A phenylalanine lies among the leucines and glycines of a largely helical site on the target, a DUF3775 domain-containing protein from Alphaproteobacteria. The binder is an antibody Fv. All structures and binding effects described here are computed, and none is measured.

Target sequence: MAVAESGTVDALGIDPDTGDVMMVIVDDLDWSDPMAHINALQAKIGAYLGFMNTGQLDEAMPEGAGRKRRIAIFQQYEPPGPMMQILDGLGEQLEAFDVAFGYGPLPEGYEQPA

Starting Fv: VH: QVQLVQSGAEVKKPGESVKVSCKASGYTLIFLFIHWVRQAPGQGLEWMGWIILVNGDPQYNEKFKGRVTITADKSTSTAYMELSSLRSEDTAVYYCARGTRKDYYWGQGTTVTVSS VL: DIQMTQSPSSLSASVGDRVTITCKASQNIYNYLAWYQQKPGKAPKLLISSASTLQSGVPSRFSGSGSGTDFTLTISSLQPEDFATYFCQQHRRVPYTFGQGTKVEIK

Backbone model:
């Protein structure tokens, strides 16, 4: 699974604390080109919404069927303040899909998916 | 103000193709799905597929296997549905709809009549 | 494919009546169900999302209930503007499918 284009999900899991189904984006891009970076995240999020809406997410994780969905971005590079505002705005738009949203640094010991 | 405006009515012969346009205007969600749904006279609704505007990814109802093509032009906020190899059974009103799981806005419909 | 079966296909009712329409899914769709109202010559209008969530601007006399395979749309006191055809729709998995519709007519 790659960070790039549609048809791939970087990681799937169930959050043991909330029971939410997590669709993870591993974001290894720096912020040297902020608008290209945001555009790539938007396209990736669109692909994840498609994966959810087709029912493929439930097929990949039957134990997660009917649970709340979440998209989580695990970031290698901290976004600048203006980019955080844009990311927060993406989260607001995802509420219309009943999808929770968060972003933050890569978890301790995280390894890139193969 | 959200609006979906579809192209005008079409009269076609069996074996021809039809291409219906759907232009979105007003406030538009980034993660917009444009759906295509048809309704034959006096009948129920039939989902044909969608396109995700942000990345251009289509999804099709397999019933139309190879006959339907859904495309979009993000710069004009316009989606297109093309149905080929038309049959009389394809006579219907064709709707586009945009939205999420919580909000749907429908176009006015495009009547397509297929007759010999 | 998930089949959606509505009952009844049509009904006659008077203004003020309580109306109940049911929708059955051929497999578990959790709460991934919407209800639409359609008047002649018009596009469908979303009434209820996620089985029970009333859409903005939809009168409170409309309500939805159910989960899994059995769902109900209720109109608590029928009004003249409610004479229409009602459809349920599942969005658990593609292809998205609709019930065949329930026509509500003036008695």
């Amino acid at each position: 699974m790659a960070v790039a284009e549609s048809g791939t999900v970087d990681a799937l899991g169930i959050d043991p604390d909330t029971g939410d189904v997590m669709m993870v984006i591993v974001d290894d891009l720096d912020w040297s080109d902020p608008m290209a970076h945001i555009n790539a995240l938007q396209a990736k999020i669109g692909a994840y919404l498609g994966f959810m809406n087709t029912g493929q997410l439930d097929e990949a994780m039957p134990e997660g069927a009917g649970r709340k969905r979440r998209i989580a971005i695990f970031q290698q590079y901290e976004p600048p303040g203006p980019m955080m505002q844009i990311l927060d705005g993406l989260g607001e738009q995802l509420e219309a899909f009943d999808v929770a949203f968060g972003y933050g640094p890569l978890p301790e010991g995280y390894e890139q998916p193969a | 103000q959200v609006q979906l405006v579809q192209s005008g009515a079409e009269v076609k012969k069996p074996g021809e193709s039809v291409k219906v346009s759907c232009k979105a205007s007003g406030y538009t969600l980034i993660f917009l799905f444009i759906h295509w749904v048809r309704q034959a006279p006096g009948q129920g609704l039939e989902w044909m597929g969608w396109i995700i505007l942000v990345n251009g990814d289509p999804q099709y109802n397999e019933k139309f296997k190879g006959r339907v093509t859904i495309t979009a032009d993000k710069s004009t906020s316009t989606a297109y549905m093309e149905l080929s190899s038309l049959r009389s059974e394809d006579t219907a009103v064709y709707y586009c709809a945009r939205g999420t799981r919580k909000d749907y806005y429908w176009g006015q419909g495009t009547t397509v009549t297929v007759s010999s | 494919d998930i089949q959606m079966t509505q009952s009844p296909s049509s009904l006659s009712a008077s203004v003020g009546d309580r109306v109940t329409i049911t929708c059955k899914a051929s497999q578990n769709i959790y709460n991934y169900l919407a209800w639409y109202q359609q008047k002649p010559g018009k596009a469908p209008k979303l009434l209820i999302s996620s089985a029970s969530t009333l859409q903005s601007g939809v009168p409170s006399r409309f309500s939805g209930s159910g989960s899994g395979t059995d769902f109900t749309l209720t109109i608590s006191s029928l009004q003249p503007e409610d004479f229409a055809t009602y459809f349920c729709q599942q969005h658990r998995r593609v292809p998205y499918t609709f019930g065949q519709g329930t026509k509500v007519e003036i008695k």

Numbering is sequential along each chain. Antibody residues are marked VH or VL, and unmarked residues belong to the target. Each mutant is built on and compared with the reference, the best design so far.

## Mutant 1: VH 29 and 57

With aspartate in place of VH Leu29 and glutamate in place of VH Asp57, predicted binding is better than the starting design's. In CDR-H1, either residue at VH 29 only grazes Gln93. In CDR-H2, the longer glutamate just reaches Ala47, where aspartate had no steady contact. Such marginal contacts do not explain the gain. Both mutations enter the reference.

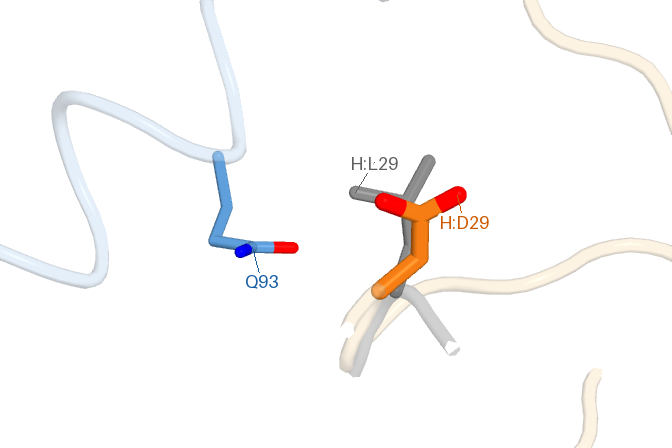
Aspartate in place of VH Leu29 near Gln93, with the old side chain gray, the new one orange and the target blue. Dashes in these pictures mark polar contacts in a single prediction; some don't hold up in repeat predictions, and the text doesn't count them.

## Mutant 2: VH 99 and 100

If CDR-H3 takes lysine in place of VH Gly99 and arginine in place of VH Thr100, binding is likely to be poorer. Threonine packs against Ala96 and Phe97, whereas arginine only brushes Ala96 and lysine finds no steady partner. VH Arg101 also shifts from Phe97 to Ala96. Long, charged side chains may fit this nonpolar patch badly.

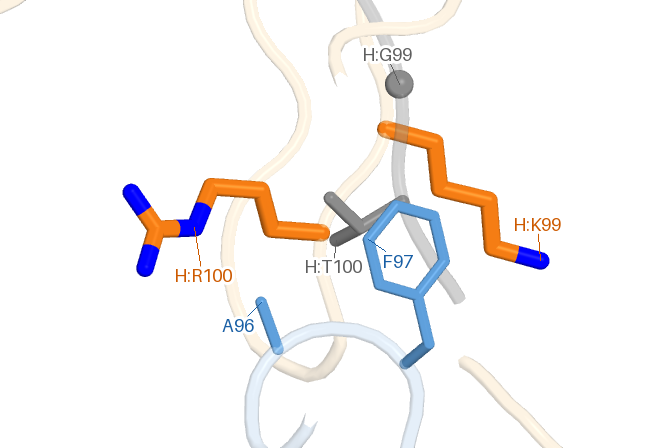
Lysine and arginine in place of VH Gly99 and VH Thr100, with Ala96 and Phe97.

## Mutant 3: VH 100 and VL 96

Isoleucine in place of VH Thr100, with aspartate in place of VL Tyr96, probably gives a poorer binder than the reference. Isoleucine, branched like threonine, preserves the packing on Ala96 and Phe97. The short aspartate loses the hydrogen bond from CDR-L3 to the Asn53 backbone. That is a plausible cause, although several VH contacts also lapse.

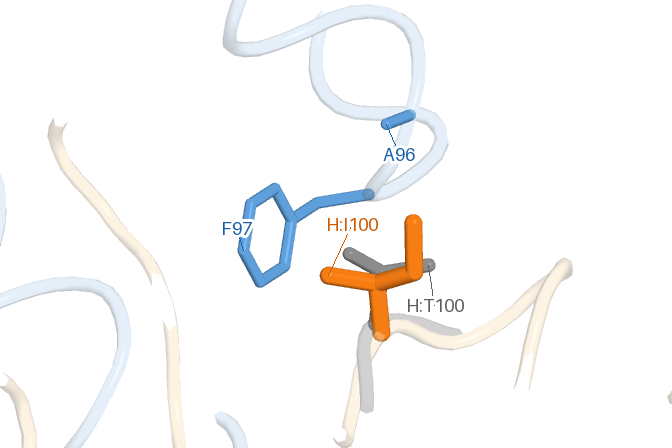
Isoleucine in place of VH Thr100, with Ala96 and Phe97.

## Mutant 4: VH 30 and VL 30

If valine is introduced in place of VH Ile30 and asparagine in place of VL Tyr30, binding is predicted to weaken greatly. Valine still packs on Gln42 and keeps the backbone hydrogen bond to Gln93, but no longer packs on that residue. In CDR-L1, asparagine scarcely reaches Ala65 and Gly66, a target loop that the broad tyrosine ring covers. Either loss could contribute.

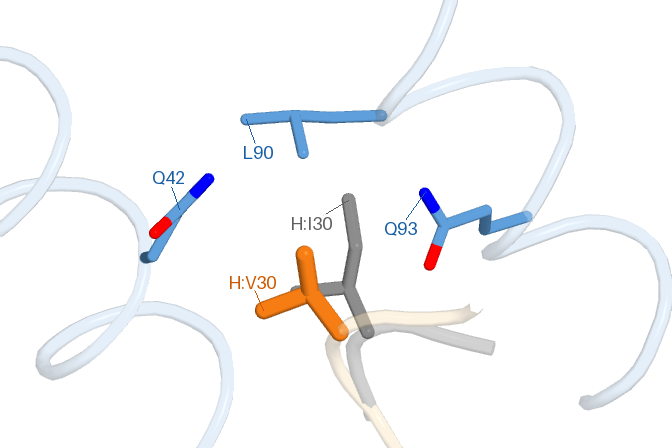
Valine in place of VH Ile30, with Gln42, Leu90 and Gln93.

## Mutant 5: VH 29 and 101

Tyrosine in place of VH Asp29 and asparagine in place of VH Arg101 leave modelled binding about the same. Tyrosine gains packing on Ala96. Asparagine retains the Phe97 contact, removes a positive charge near Arg69 and hydrogen-bonds to the backbone of Ala96 and Phe97. These apparent gains bring no net benefit, and the reference stands.

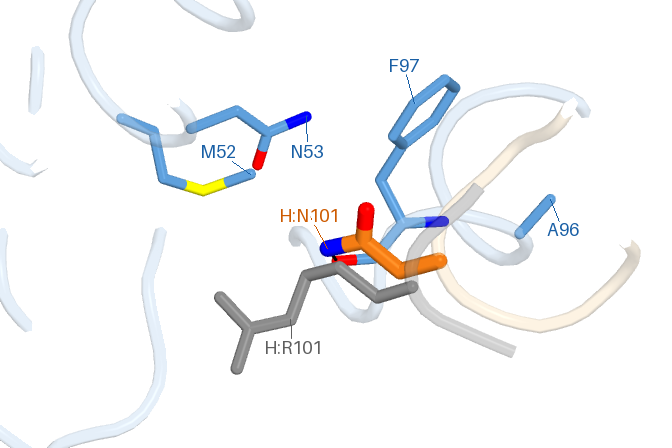
Asparagine in place of VH Arg101, with Met52, Asn53, Ala96 and Phe97.

## Mutant 6: VH 33 and VL 96

Against the reference, tyrosine in place of VH Phe33 with arginine in place of VL Tyr96 is predicted to be far worse. Phenylalanine packs on Leu49, Gly50, Asn53 and Phe97. Tyrosine trades the Leu49 and Gly50 packing for hydrogen bonds to their backbone and to Asn53, while arginine preserves the bond to the Asn53 backbone. Burying a hydroxyl or a charge here may cost more than these bonds return.

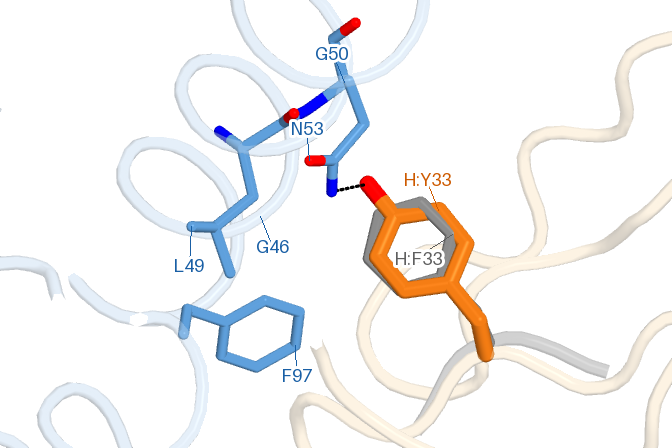
Tyrosine in place of VH Phe33, with Leu49, Gly50, Asn53 and Phe97.

## Mutant 7: VH 30 and 100

With asparagine in place of VH Ile30 and tryptophan in place of VH Thr100, binding is likely to be much poorer. Asparagine gives up the packing on Gln42 and Gln93, making only a backbone hydrogen bond to Gln42, and the bulky tryptophan merely skims Ala96. The Fv shifts, and VH Phe31 loses Ile45, Leu49 and Gln93. New contacts with Asn39 and Arg67 apparently cannot compensate.

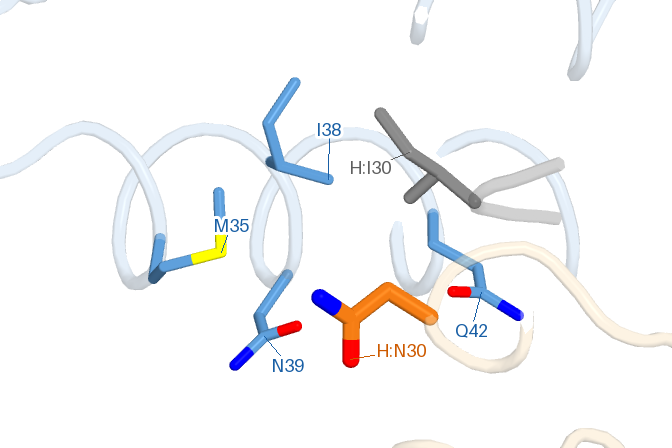
Asparagine in place of VH Ile30 near Asn39 and Gln42, with the old binder laid onto the new pose.

## Mutant 8: VH 54 and 58

Leucine in place of VH Val54, with alanine in place of VH Pro58, probably makes a weaker binder. Leucine packs on Gln42 as valine does, and VH 58 has no steady contact in either form. Nearby, however, VH Ile52 loses Gly46, and VH Asn55 loses its packing and hydrogen bond at Ala43. The pair may unsettle CDR-H2.

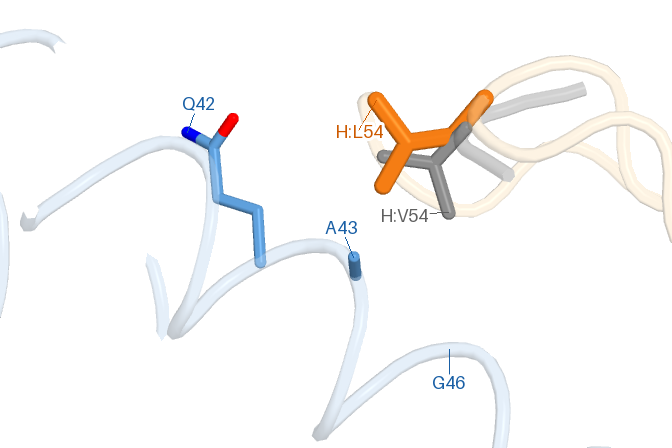
Leucine in place of VH Val54, with Gln42, Ala43 and Gly46.

## Mutant 9: VH 33 and VL 93

If leucine is introduced in place of VH Phe33 and glutamate in place of VL Arg93, binding is expected to fall sharply. Leucine retains only a faint touch on Asn53, suggesting that it cannot fill the space of the ring. The charge reversal in CDR-L3 removes a salt bridge with Glu59, and CDR-H2 again loses Ala43 and Gly46.

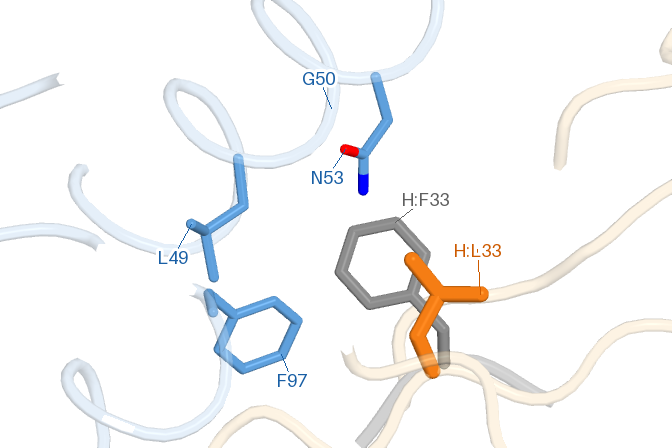
Leucine in place of VH Phe33, with Leu49, Gly50, Asn53 and Phe97.

## Mutant 10: VH 30 and 58

Valine in place of VH Ile30 and threonine in place of VH Pro58 improve predicted binding. This time valine keeps all of isoleucine's contacts with Gln42 and Gln93 and adds packing on Leu90. Threonine, like proline, has no steady contact, though it could act through loop shape. Both mutations enter the reference. Since valine is tolerated here, the loss of VL Tyr30 becomes the likelier cause of the drop in mutant 4.

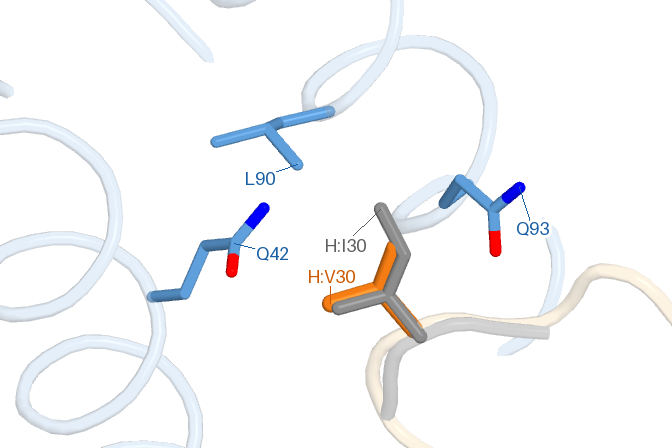
Valine in place of VH Ile30, with Gln42, Leu90 and Gln93.

## Mutant 11: VH 33 and 101

Tryptophan in place of VH Phe33 with glycine in place of VH Arg101 is computed to be far worse than the reference. Both original residues pack on Phe97, but the mutant has no reliable pose from which to read contacts. The larger ring may crowd the helix, or glycine may loosen CDR-H3.

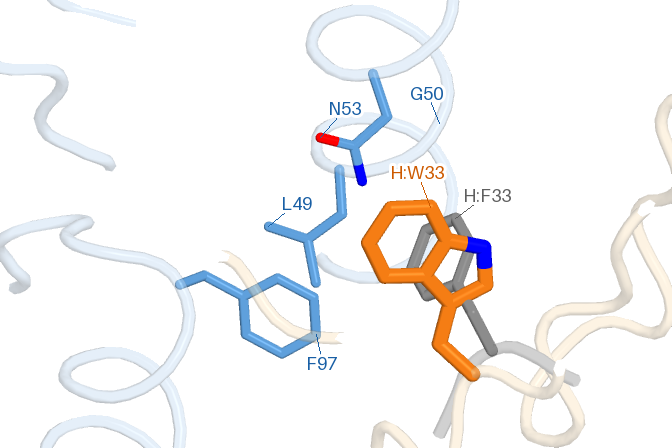
Tryptophan in place of VH Phe33, with Leu49, Gly50, Asn53 and Phe97.

## Mutant 12: VH 52 and 99

If aspartate stands in place of VH Ile52 and alanine in place of VH Gly99, binding is likely to be poorer. Isoleucine packs on Gly46, where the helix offers no side chain to pair with a charge, and aspartate hardly reaches it. Alanine loses glycine's slight touch on Phe97. VH Phe33 also loses Asn53, and VH Val54 loses Gln42.

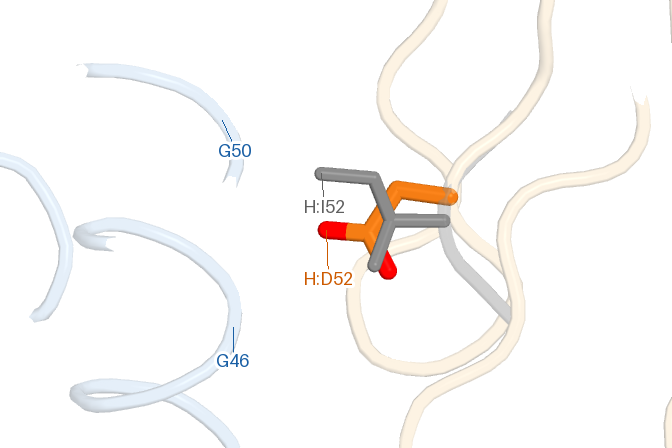
Aspartate in place of VH Ile52, with Gly46 and Gly50.

## Mutant 13: VH 31 and VL 32

Leucine in place of VH Phe31, with phenylalanine in place of VL Tyr32, probably yields a much weaker binder. VH Phe31 nestles between helices against Gln42, Ile45, Leu49, Leu90, Gln93, Leu94 and Phe97, whereas leucine only grazes the glutamines. Removing the VL hydroxyl abolishes a hydrogen bond to Arg69, and the pose shifts. The lost hydrophobic anchor is the likelier cause, though it is not tested alone.

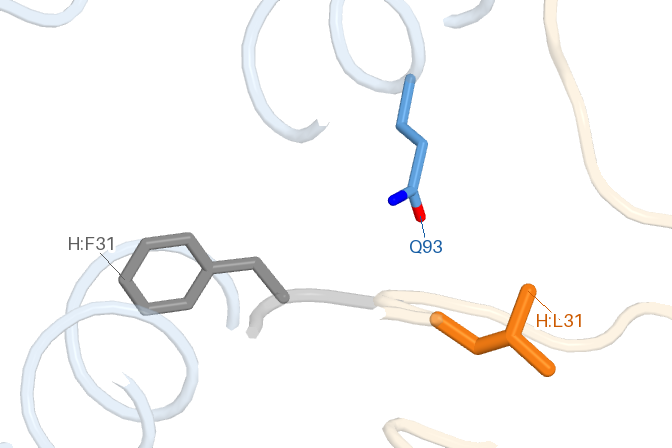
Leucine in place of VH Phe31 near Gln93, with the old binder laid onto the new pose.

## Mutant 14: VH 101 and VL 30

If leucine is introduced in place of VH Arg101 and lysine in place of VL Tyr30, binding is predicted to weaken greatly. The original residues pack on Phe97 and on Ala65 and Gly66, respectively. The mutant's pose is too uncertain to say what becomes of these contacts, but the outcome echoes mutant 4, which also lacks the tyrosine.

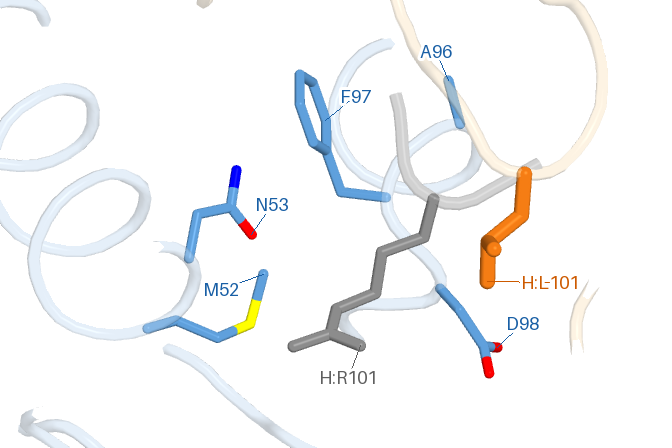
Leucine in place of VH Arg101 near Met52, Ala96 and Phe97, with the mutant laid onto the earlier pose.

## Mutant 15: VL 30 and 93

Histidine in place of VL Tyr30 and valine in place of VL Arg93 make modelled binding far worse. Histidine, although aromatic, keeps no steady contact with Ala65 or Gly66. Valine loses the arginine's contacts with Thr54, Gly55 and Glu59, which are only slight in this reference. The missing tyrosine packing therefore seems the larger loss.

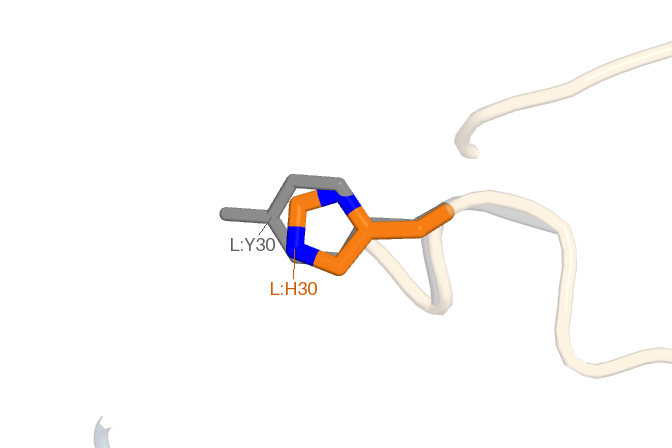
Histidine in place of VL Tyr30, with the old binder laid onto the new pose and no target residue close enough to draw.

## What the target asks of a binder

Mutant 10 is the best design overall, with a confidently modelled interface and better predicted binding than the start. It carries VH Asp29, VH Val30, VH Glu57 and VH Thr58.

Final Fv: VH: QVQLVQSGAEVKKPGESVKVSCKASGYTDVFLFIHWVRQAPGQGLEWMGWIILVNGETQYNEKFKGRVTITADKSTSTAYMELSSLRSEDTAVYYCARGTRKDYYWGQGTTVTVSS VL: DIQMTQSPSSLSASVGDRVTITCKASQNIYNYLAWYQQKPGKAPKLLISSASTLQSGVPSRFSGSGSGTDFTLTISSLQPEDFATYFCQQHRRVPYTFGQGTKVEIK

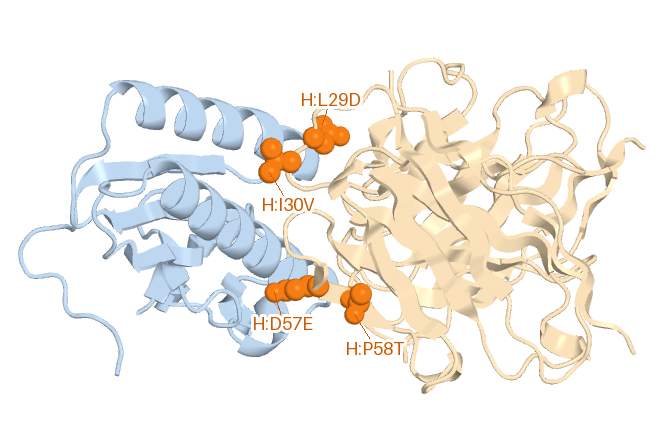
The final complex, with the target pale blue, the binder pale orange and side chains that differ from the start as orange spheres.

Because every mutant pairs two mutations, preferences at single positions are inferences. The predictions favor phenylalanine at VH 31 and VH 33, covering the hydrophobic surface around Leu49 and Phe97. Around these rings they favor compact, branched side chains: valine at VH 30 against Leu90, isoleucine at VH 52 against Gly46, and threonine at VH 100 against Ala96. They also favor tyrosines at VL 30 over Ala65 and Gly66, at VL 32 for Arg69, and at VL 96 for the Asn53 backbone.

The predictions disfavor resizing the central rings, trading their packing for hydrogen bonds, replacing VL Tyr30 or VL Arg93, and putting charge or bulk at VH 99 and VH 100. The modelled gains come from modest changes at the rim that leave the aromatic core intact.